# Designing a minibinder for phycoerythrobilin:ferredoxin oxidoreductase

The target was phycoerythrobilin:ferredoxin oxidoreductase from Cyanophyceae.

Target sequence: MLNFVINPRTCYDLPFFGADLVTLPNGHLLALDLQPVDRGDRLHTEAVWPELLTIFERWKQALPDGGPIPEEAQPYFSPGFLWTRIPLGAEGDALIDAVIRPAFQEYLQMYLKLEASASPVSAERSEQLLAGQKRYTRYRAEKDPARGMLSRFYGSEWTEAYIHDVLFDLESQSV

Starting binder: SDEQARRIAEMLRDEAKDSERLYVRLQLVLRTDDGDPVVIRYESPPSDDGGPRVGVTIERRFRR

Co-folded model of the target and the binder:
Amino acid sequence: MLNFVINPRTCYDLPFFGADLVTLPNGHLLALDLQPVDRGDRLHTEAVWPELLTIFERWKQALPDGGPIPEEAQPYFSPGFLWTRIPLGAEGDALIDAVIRPAFQEYLQMYLKLEASASPVSAERSEQLLAGQKRYTRYRAEKDPARGMLSRFYGSEWTEAYIHDVLFDLESQSV
Amino acid sequence: SDEQARRIAEMLRDEAKDSERLYVRLQLVLRTDDGDPVVIRYESPPSDDGGPRVGVTIERRFRR
Repeated sequence: MLNFVINPRTCYDLPFFGADLVTLPNGHLLALDLQPVDRGDRLHTEAVWPELLTIFERWKQALPDGGPIPEEAQPYFSPGFLWTRIPLGAEGDALIDAVIRPAFQEYLQMYLKLEASASPVSAERSEQLLAGQKRYTRYRAEKDPARGMLSRFYGSEWTEAYIHDVLFDLESQSV
Repeated sequence: SDEQARRIAEMLRDEAKDSERLYVRLQLVLRTDDGDPVVIRYESPPSDDGGPRVGVTIERRFRR
């Protein structure tokens, strides 16, 4: 399992970056997004979504559909959320090398361009962004779909220890 | 495969490690031959003074 997360400082109006690769006995689950701090915040999302959707449409064509996600998770993903399930073995390995790796790289490069051009926001705007980051962090701690998959694959005791060591550390640093 | 996941993780870390204003977290969970998970973790907190960031890589083996 691979989890790669970028949390911006709240003085910058930037999305999260999230990349996950979860290998299960029946396939790989892959998730990639520039996740909104607040999906309903038009100023926040309009800076990101138009270019992101162009990149998403290109990579989506090369990947199987990942299927539905839980309704409670939907507010935390952009319309450029790349979500796929690929087979194990040679076919899946080829997709990881030919599609997943370059897609992860291109989403990251877009994120780094946004970060490089970002300017600090007002204190009032920063407080709004902090509130959004706290909502996201609380969601990840309580309702992350990966928790159920990890518990089924690695057992509940290991999963809770992993989440405590990893996810709570992310939460404390985001605040 | 675990090797491919490791290579993707290294690529993402290397491309993001020079960004001074981002907090970067990476976790990679691999399996030993015994089936025990091993967690490899890299963190790169933002630099408050504008100096170079220091990444930390941690390998931790969990027992079932």

All structures here were modeled, and every effect on binding is a prediction rather than a measurement.

## The loop after the binder's helix

The first round made the swap E20->P at a binder loop position with no lasting target contact. The thing to know is that it strengthened the predicted interaction, and the variant became the baseline. The proline made no steady contact either, and binder S19 even lost its hydrogen bond to target E115. Contacts did not explain the gain, though proline may have stiffened the loop in a useful shape.

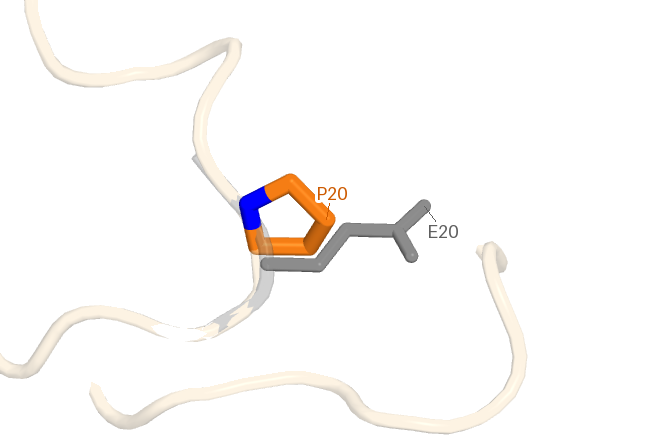
Close-up of E20->P, with the old side chain gray and the new one orange; target residues would be blue, but none is near enough to be drawn. Each close-up shows one of several predicted models, with close polar atoms joined by dashes; some don't hold up in repeat predictions, and the text doesn't count them.

## The helix and the pairing strand

Next came M11->Y + L26->W. The binder's helical M11 had rested against target Q105, and L26, in its first strand, against target F4. Given these swaps, predicted binding dropped. The model could not place the binder reliably, perhaps because one or both rings were too bulky.

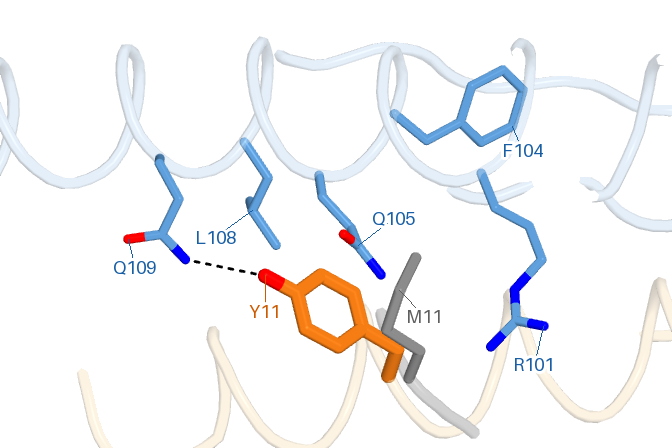
Close-up of M11->Y with target R101, F104, Q105 and L108.

The third round tried I8->L + A16->K in the helix. I8 had nestled among target L2, R101 and F104, while A16 only grazed target F4, I6 and L112. Benchmarked against the baseline, the variant ranked about equally for predicted binding and was not kept. The binder shifted: L8 traded target F104 for I96 and I100, and K16 lay against target F4. Rearranged contacts apparently made up for those lost.

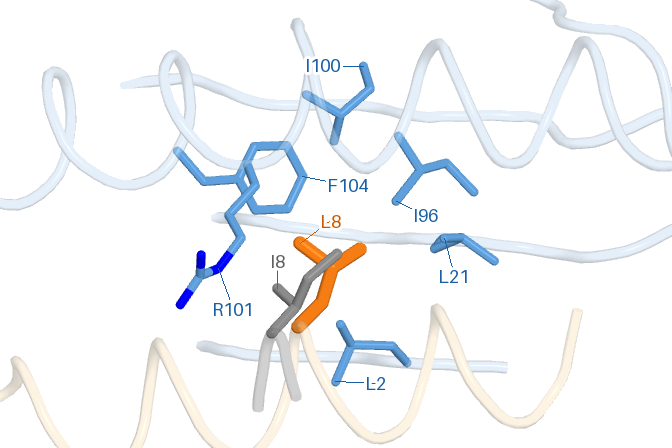
Close-up of I8->L with target L2, I96, I100, R101 and F104.

E15->F + R25->H followed. Helical E15 had hydrogen-bonded to target Q105 and Q109. R25, in the first strand, had paired its backbone with target V5, touched target V166 and formed a salt bridge with target D169. Modeling suggested that the binder lost a great deal of affinity. No dependable placement emerged. Phenylalanine cannot make glutamate's hydrogen bonds, and histidine is shorter than arginine and mostly neutral, so either swap could have hurt.

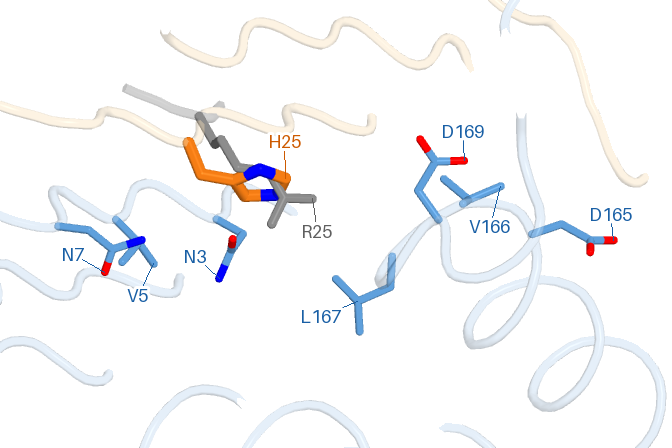
Close-up of R25->H with target V5, N7, V166 and D169.

The fifth round combined Y23->K + F62->V. In the first strand, Y23 had paired with the backbone of target N7 and leaned on target Q173; in the third, F62 had touched target W158. According to the structural model, the pair decreased binding. K23 kept only the backbone bond, and V62 had no steady partner. Lost aromatic packing was a plausible cause at either site.

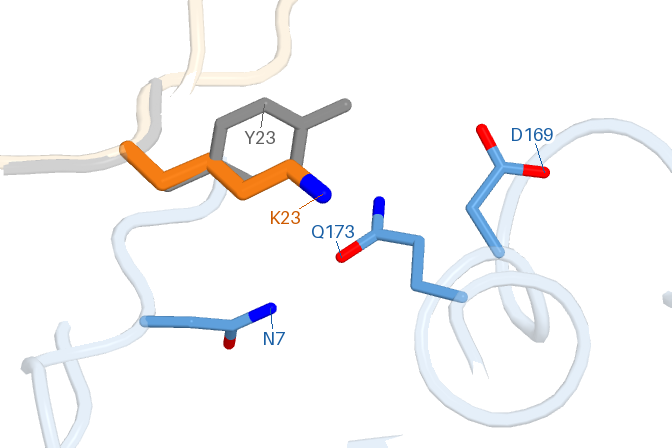
Close-up of Y23->K with target N7, D169 and Q173.

A9->V + L12->Y enlarged two helix residues. A9 had just brushed target L2, while L12 sat among target F4, F104 and L108. The variant's predicted grip loosened sharply. The model found no convincing way to seat it, suggesting that the helix had little room for extra bulk at one or both positions.

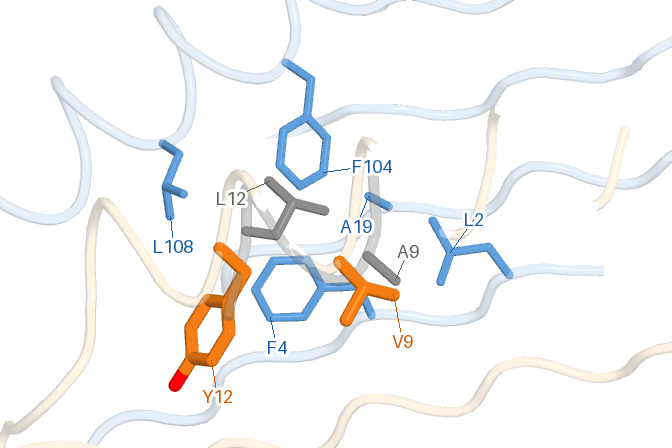
Close-up of A9->V + L12->Y with target L2, F4, F104 and L108.

The seventh round made Y23->S + Q27->H in the first strand. Binder Y23 and Q27 had paired with the backbones of target N7 and N3, their side chains meeting target Q173 and Y162, respectively. The main point is that these swaps weakened the predicted interaction. Both backbone bonds survived, but S23 now lay against target N7 and H27 against target L167. Intact strand pairing was apparently not enough, though neither side chain could be singled out.

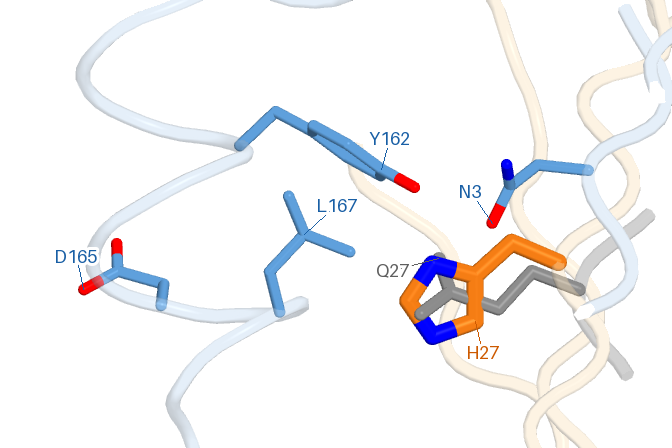
Close-up of Q27->H with target N3, Y162, D165 and L167.

L12->Y was then tested alone, again replacing the leucine held by target F4, F104 and L108. Predicted binding fell, though less steeply than with A9->V alongside. Once more the binder's placement was uncertain. Tyrosine's larger ring and polar hydroxyl probably suited this greasy pocket poorly.

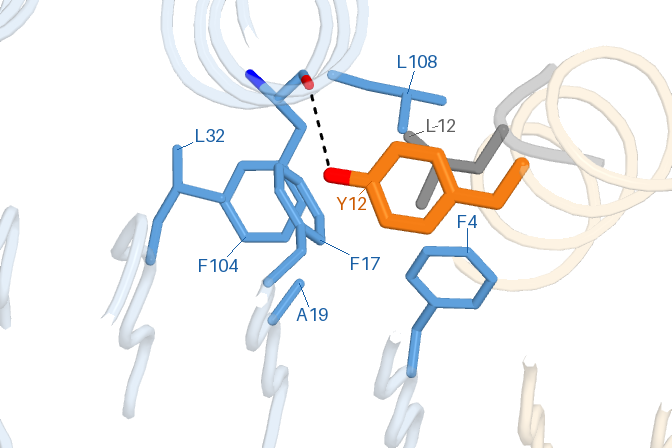
Close-up of L12->Y with target F4, F17, F104 and L108.

The ninth round, A5->R, replaced a helical alanine that lightly touched target L2 and L21. Against the baseline, the variant ranked lower for predicted binding. It yielded no trustworthy complex; a long, charged side chain was likely hard to fit beside those leucines.

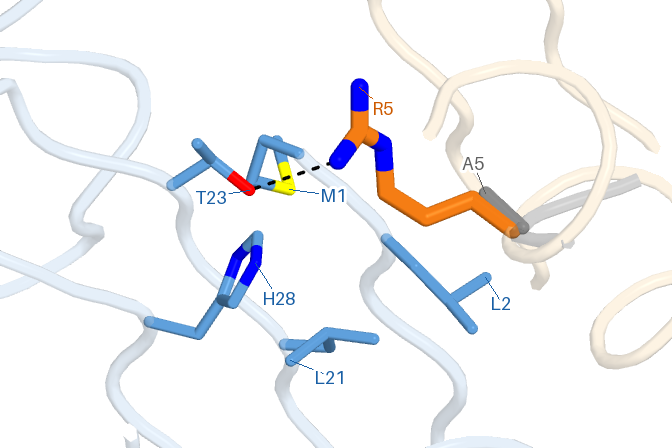
Close-up of A5->R with target M1, L2, L21 and H28.

## The sheet and its loops

F62->Q removed the third-strand ring that lay against target W158. Modeling suggested that the binder lost affinity. Glutamine found no steady partner, and binder P46 also parted from target R9. Since valine had likewise lost the W158 contact, position 62 seemed to benefit from an aromatic ring.

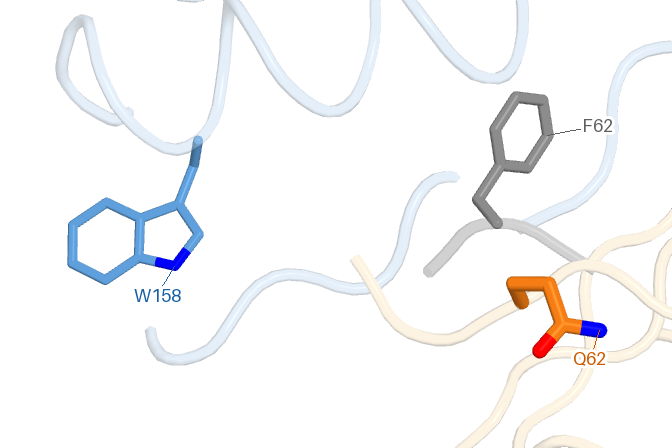
Close-up of F62->Q with target W158.

The eleventh round changed two loops with R21->K + P45->R. Binder R21 had hydrogen-bonded to target Y12 and the backbones of target E115 and A118, and formed a salt bridge with E115. P45 had no stable contact. According to the structural model, the pair increased binding, and it was carried into the baseline.

K21 gave up the salt bridge and the bond to Y12, but kept the other contacts and gained a backbone bond with target R9. Binder S19 regained target E115, while R45 only skimmed target S172. Extended backbone pairing or added positive charge near an acidic stretch of the target may have helped; this round could not separate them.

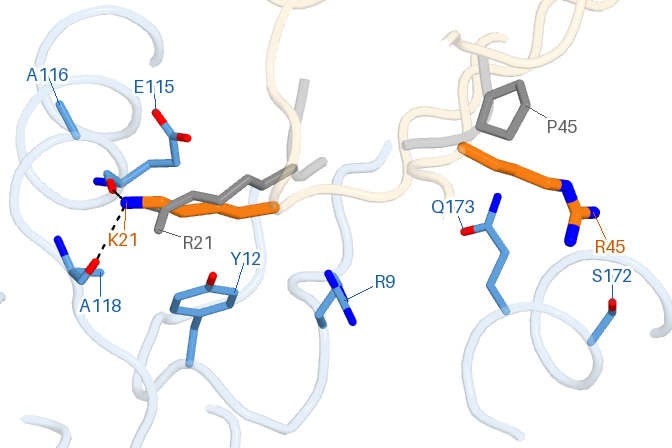
Close-up of R21->K + P45->R with target R9, Y12, E115, A118 and S172.

V29->I + E59->K came next. First-strand V29 had paired with the backbone of target M1 and touched target M1 and Y162; third-strand E59 lay at the fringe of target D165. The modeled grip neither tightened nor loosened appreciably, so the baseline stood. I29 additionally reached target W158, but K59 remained marginal, probably too distant from D165 for the charge reversal to matter.

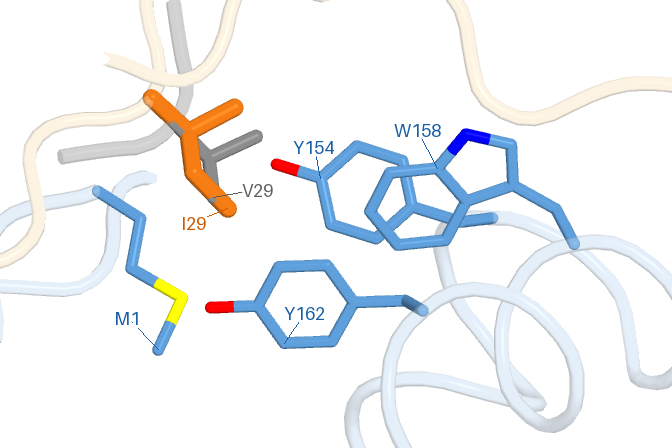
Close-up of V29->I with target M1, W158 and Y162.

The thirteenth round tried Q27->M + P37->Y. Binder Q27 had paired with target N3 and now hydrogen-bonded to target Y162, while second-strand P37 touched target Y154. The thing to know is that the pair strengthened the predicted interaction, giving a new baseline. M27 kept the backbone bond and reached target L150, and Y37 settled against target F153. Binder Y23 also gained a hydrogen bond to target D169. Better hydrophobic coverage of the target's helical surface was a likely reason, with the credit undivided between the swaps.

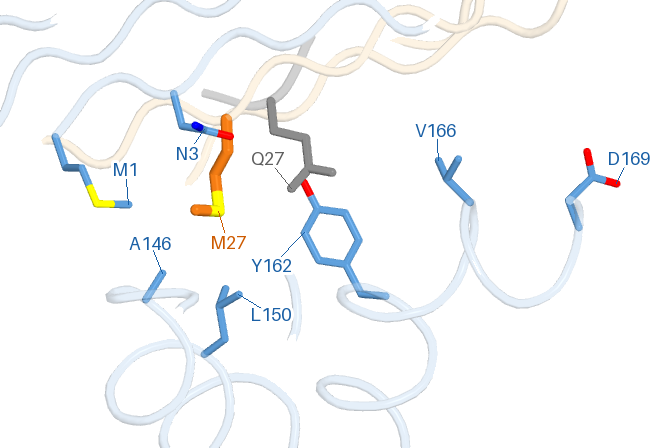
Close-up of Q27->M with target N3, A146, L150 and Y162.

## The helix's polar edge

E15->Q removed the charge from the binder residue that hydrogen-bonded to target Q105 and Q109. Predicted binding stayed about level, and the swap was not adopted. Q15 kept the bond to Q109 and exchanged Q105 for contact with target L108. Both original partners were neutral, which may explain why the charge was dispensable.

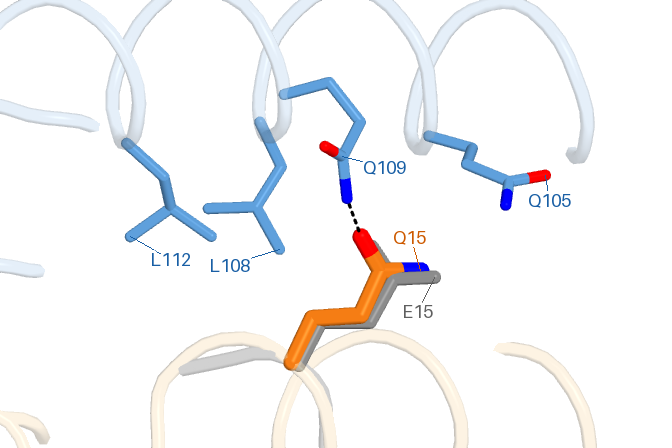
Close-up of E15->Q with target Q105, L108 and Q109.

## The strands and the interface rim

The fifteenth round, R60->P, replaced a third-strand arginine lying against target Y154. Compared with the baseline, the variant ranked lower for predicted binding. P60 made no lasting contact, and distant hydrogen bonds from binder S1 to target D93 and binder Y23 to target D169 disappeared. Proline lacks a backbone NH, so it may have distorted the sheet as well as removing a contact.

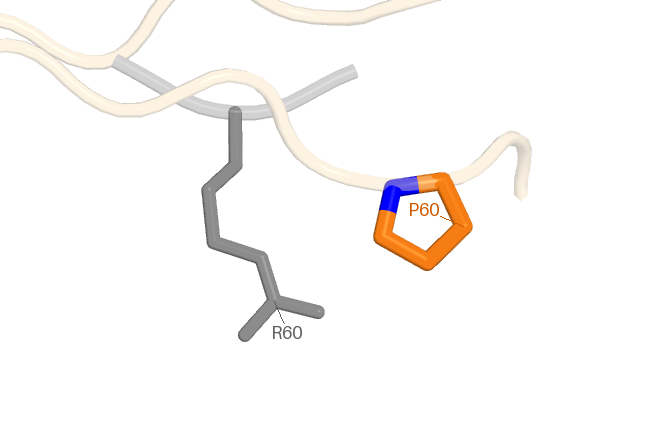
Close-up of R60->P, with the old binder laid onto the new pose and no target residue near enough to be drawn.

V24->M lengthened a first-strand side chain that touched target F4. Modeling suggested that the binder roughly retained its affinity, and valine stayed. M24 reached target I6 as well as F4, but so had valine in the starting design, so the extra length probably offered little new.

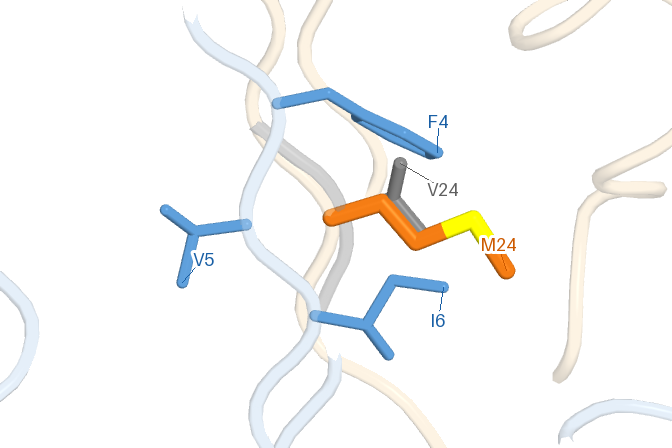
Close-up of V24->M with target F4, V5 and I6.

K21->R restored the original loop residue. The lysine had made backbone bonds with target R9, E115 and A118 and rested against target Y12 and E115. According to the structural model, binding was essentially unaffected, and lysine was retained. Arginine recovered the E115 salt bridge and the Y12 hydrogen bond but lost the pairing with R9. This even trade hinted that P45->R had contributed to the earlier gain, although the baseline had changed since then.

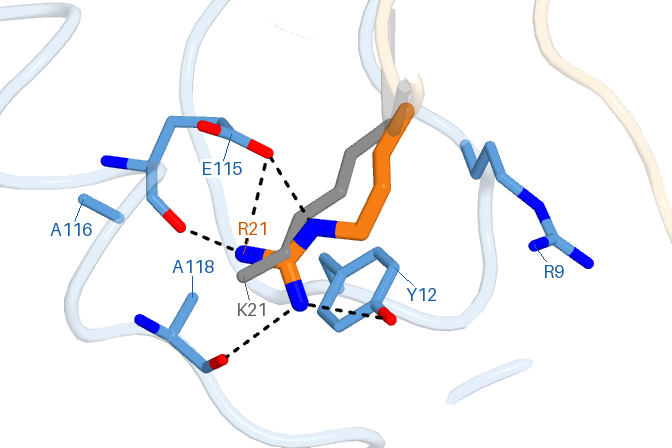
Close-up of K21->R with target R9, Y12, E115 and A118.

The eighteenth round made S1->W + Y23->K. The backbone of the binder's terminal S1 had bonded to target D93. Y23 had paired with target N7, lain against target R9 and hydrogen-bonded to target D169. The variant's predicted grip loosened. Yet W1 added contacts with target L21, H28 and I96, and K23 formed a salt bridge with target D165. These gains may not have repaid the loss of the tyrosine's contacts, although Y23 was never replaced alone.

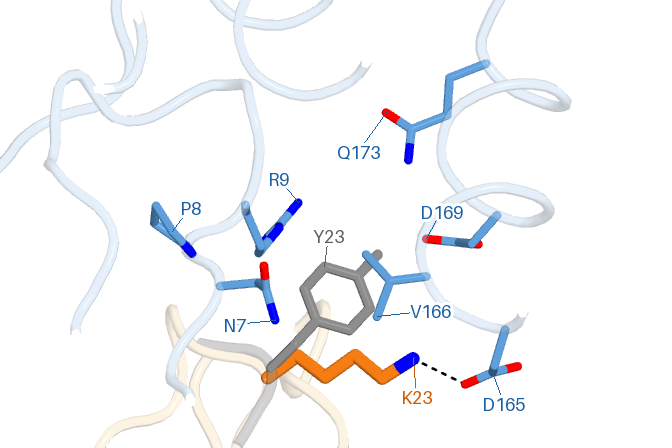
Close-up of Y23->K with target N7, R9, D165, V166 and D169.

A5->L + M27->D changed the helical alanine that grazed target L2 and the strand methionine that paired with target N3 and touched target L150. The upshot was a weaker predicted interaction. L5 met target M1 and L21, but binder A9 and L12 lost target L2 and L108, respectively. D27 kept its backbone bond and traded L150 for a hydrogen bond to target Y162. The leucine may have displaced the helix, or the aspartate may have suited its hydrophobic surroundings poorly.

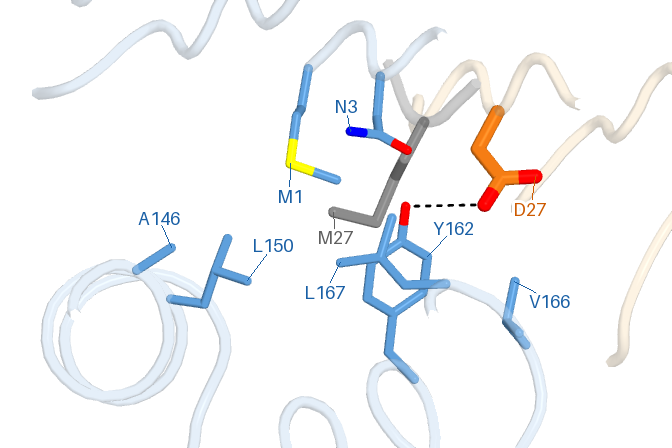
Close-up of M27->D with target N3, L150, Y162 and V166.

## The whole interface

The best design came from the thirteenth round and carried E20->P + R21->K + Q27->M + P37->Y + P45->R. It ranked far above the start for predicted binding, with a confidently modeled interface in which binder R45 formed a salt bridge with target D165.

Final binder: SDEQARRIAEMLRDEAKDSPKLYVRLMLVLRTDDGDYVVIRYESRPSDDGGPRVGVTIERRFRR

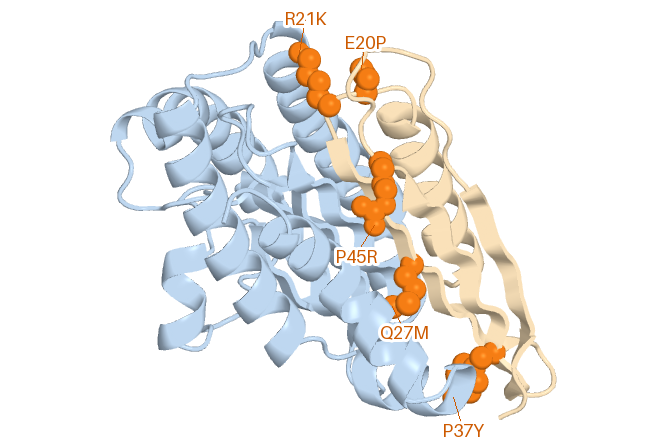
The final complex, with the target pale blue, the binder pale orange and side chains that differ from the start shown as orange spheres.

The predictions favored a binder strand whose backbone, at positions 21, 23, 25, 27 and 29, paired with target R9, N7, V5, N3 and M1. Beside it, aliphatic residues at binder positions 8, 12, 22, 24 and 26 covered the hydrophobic surface around target L2, F4, I6, F104 and L108. Methionine at 27 and aromatic rings at 37 and 62 suited the patch around target L150, F153 and Y154, though the swaps at 27 and 37 were only tested together.

At the rim, the models favored proline at binder position 20, lysine or arginine at 21 near target E115, glutamate or glutamine at 15 near target Q109, and probably arginine at 45. Keeping binder Y23 and R25 and small residues at 5 and 9 looked prudent, largely on evidence from paired swaps. The clearest things to avoid in the binder were tyrosine at 12, arginine at 5, proline at 60 and loss of the ring at 62.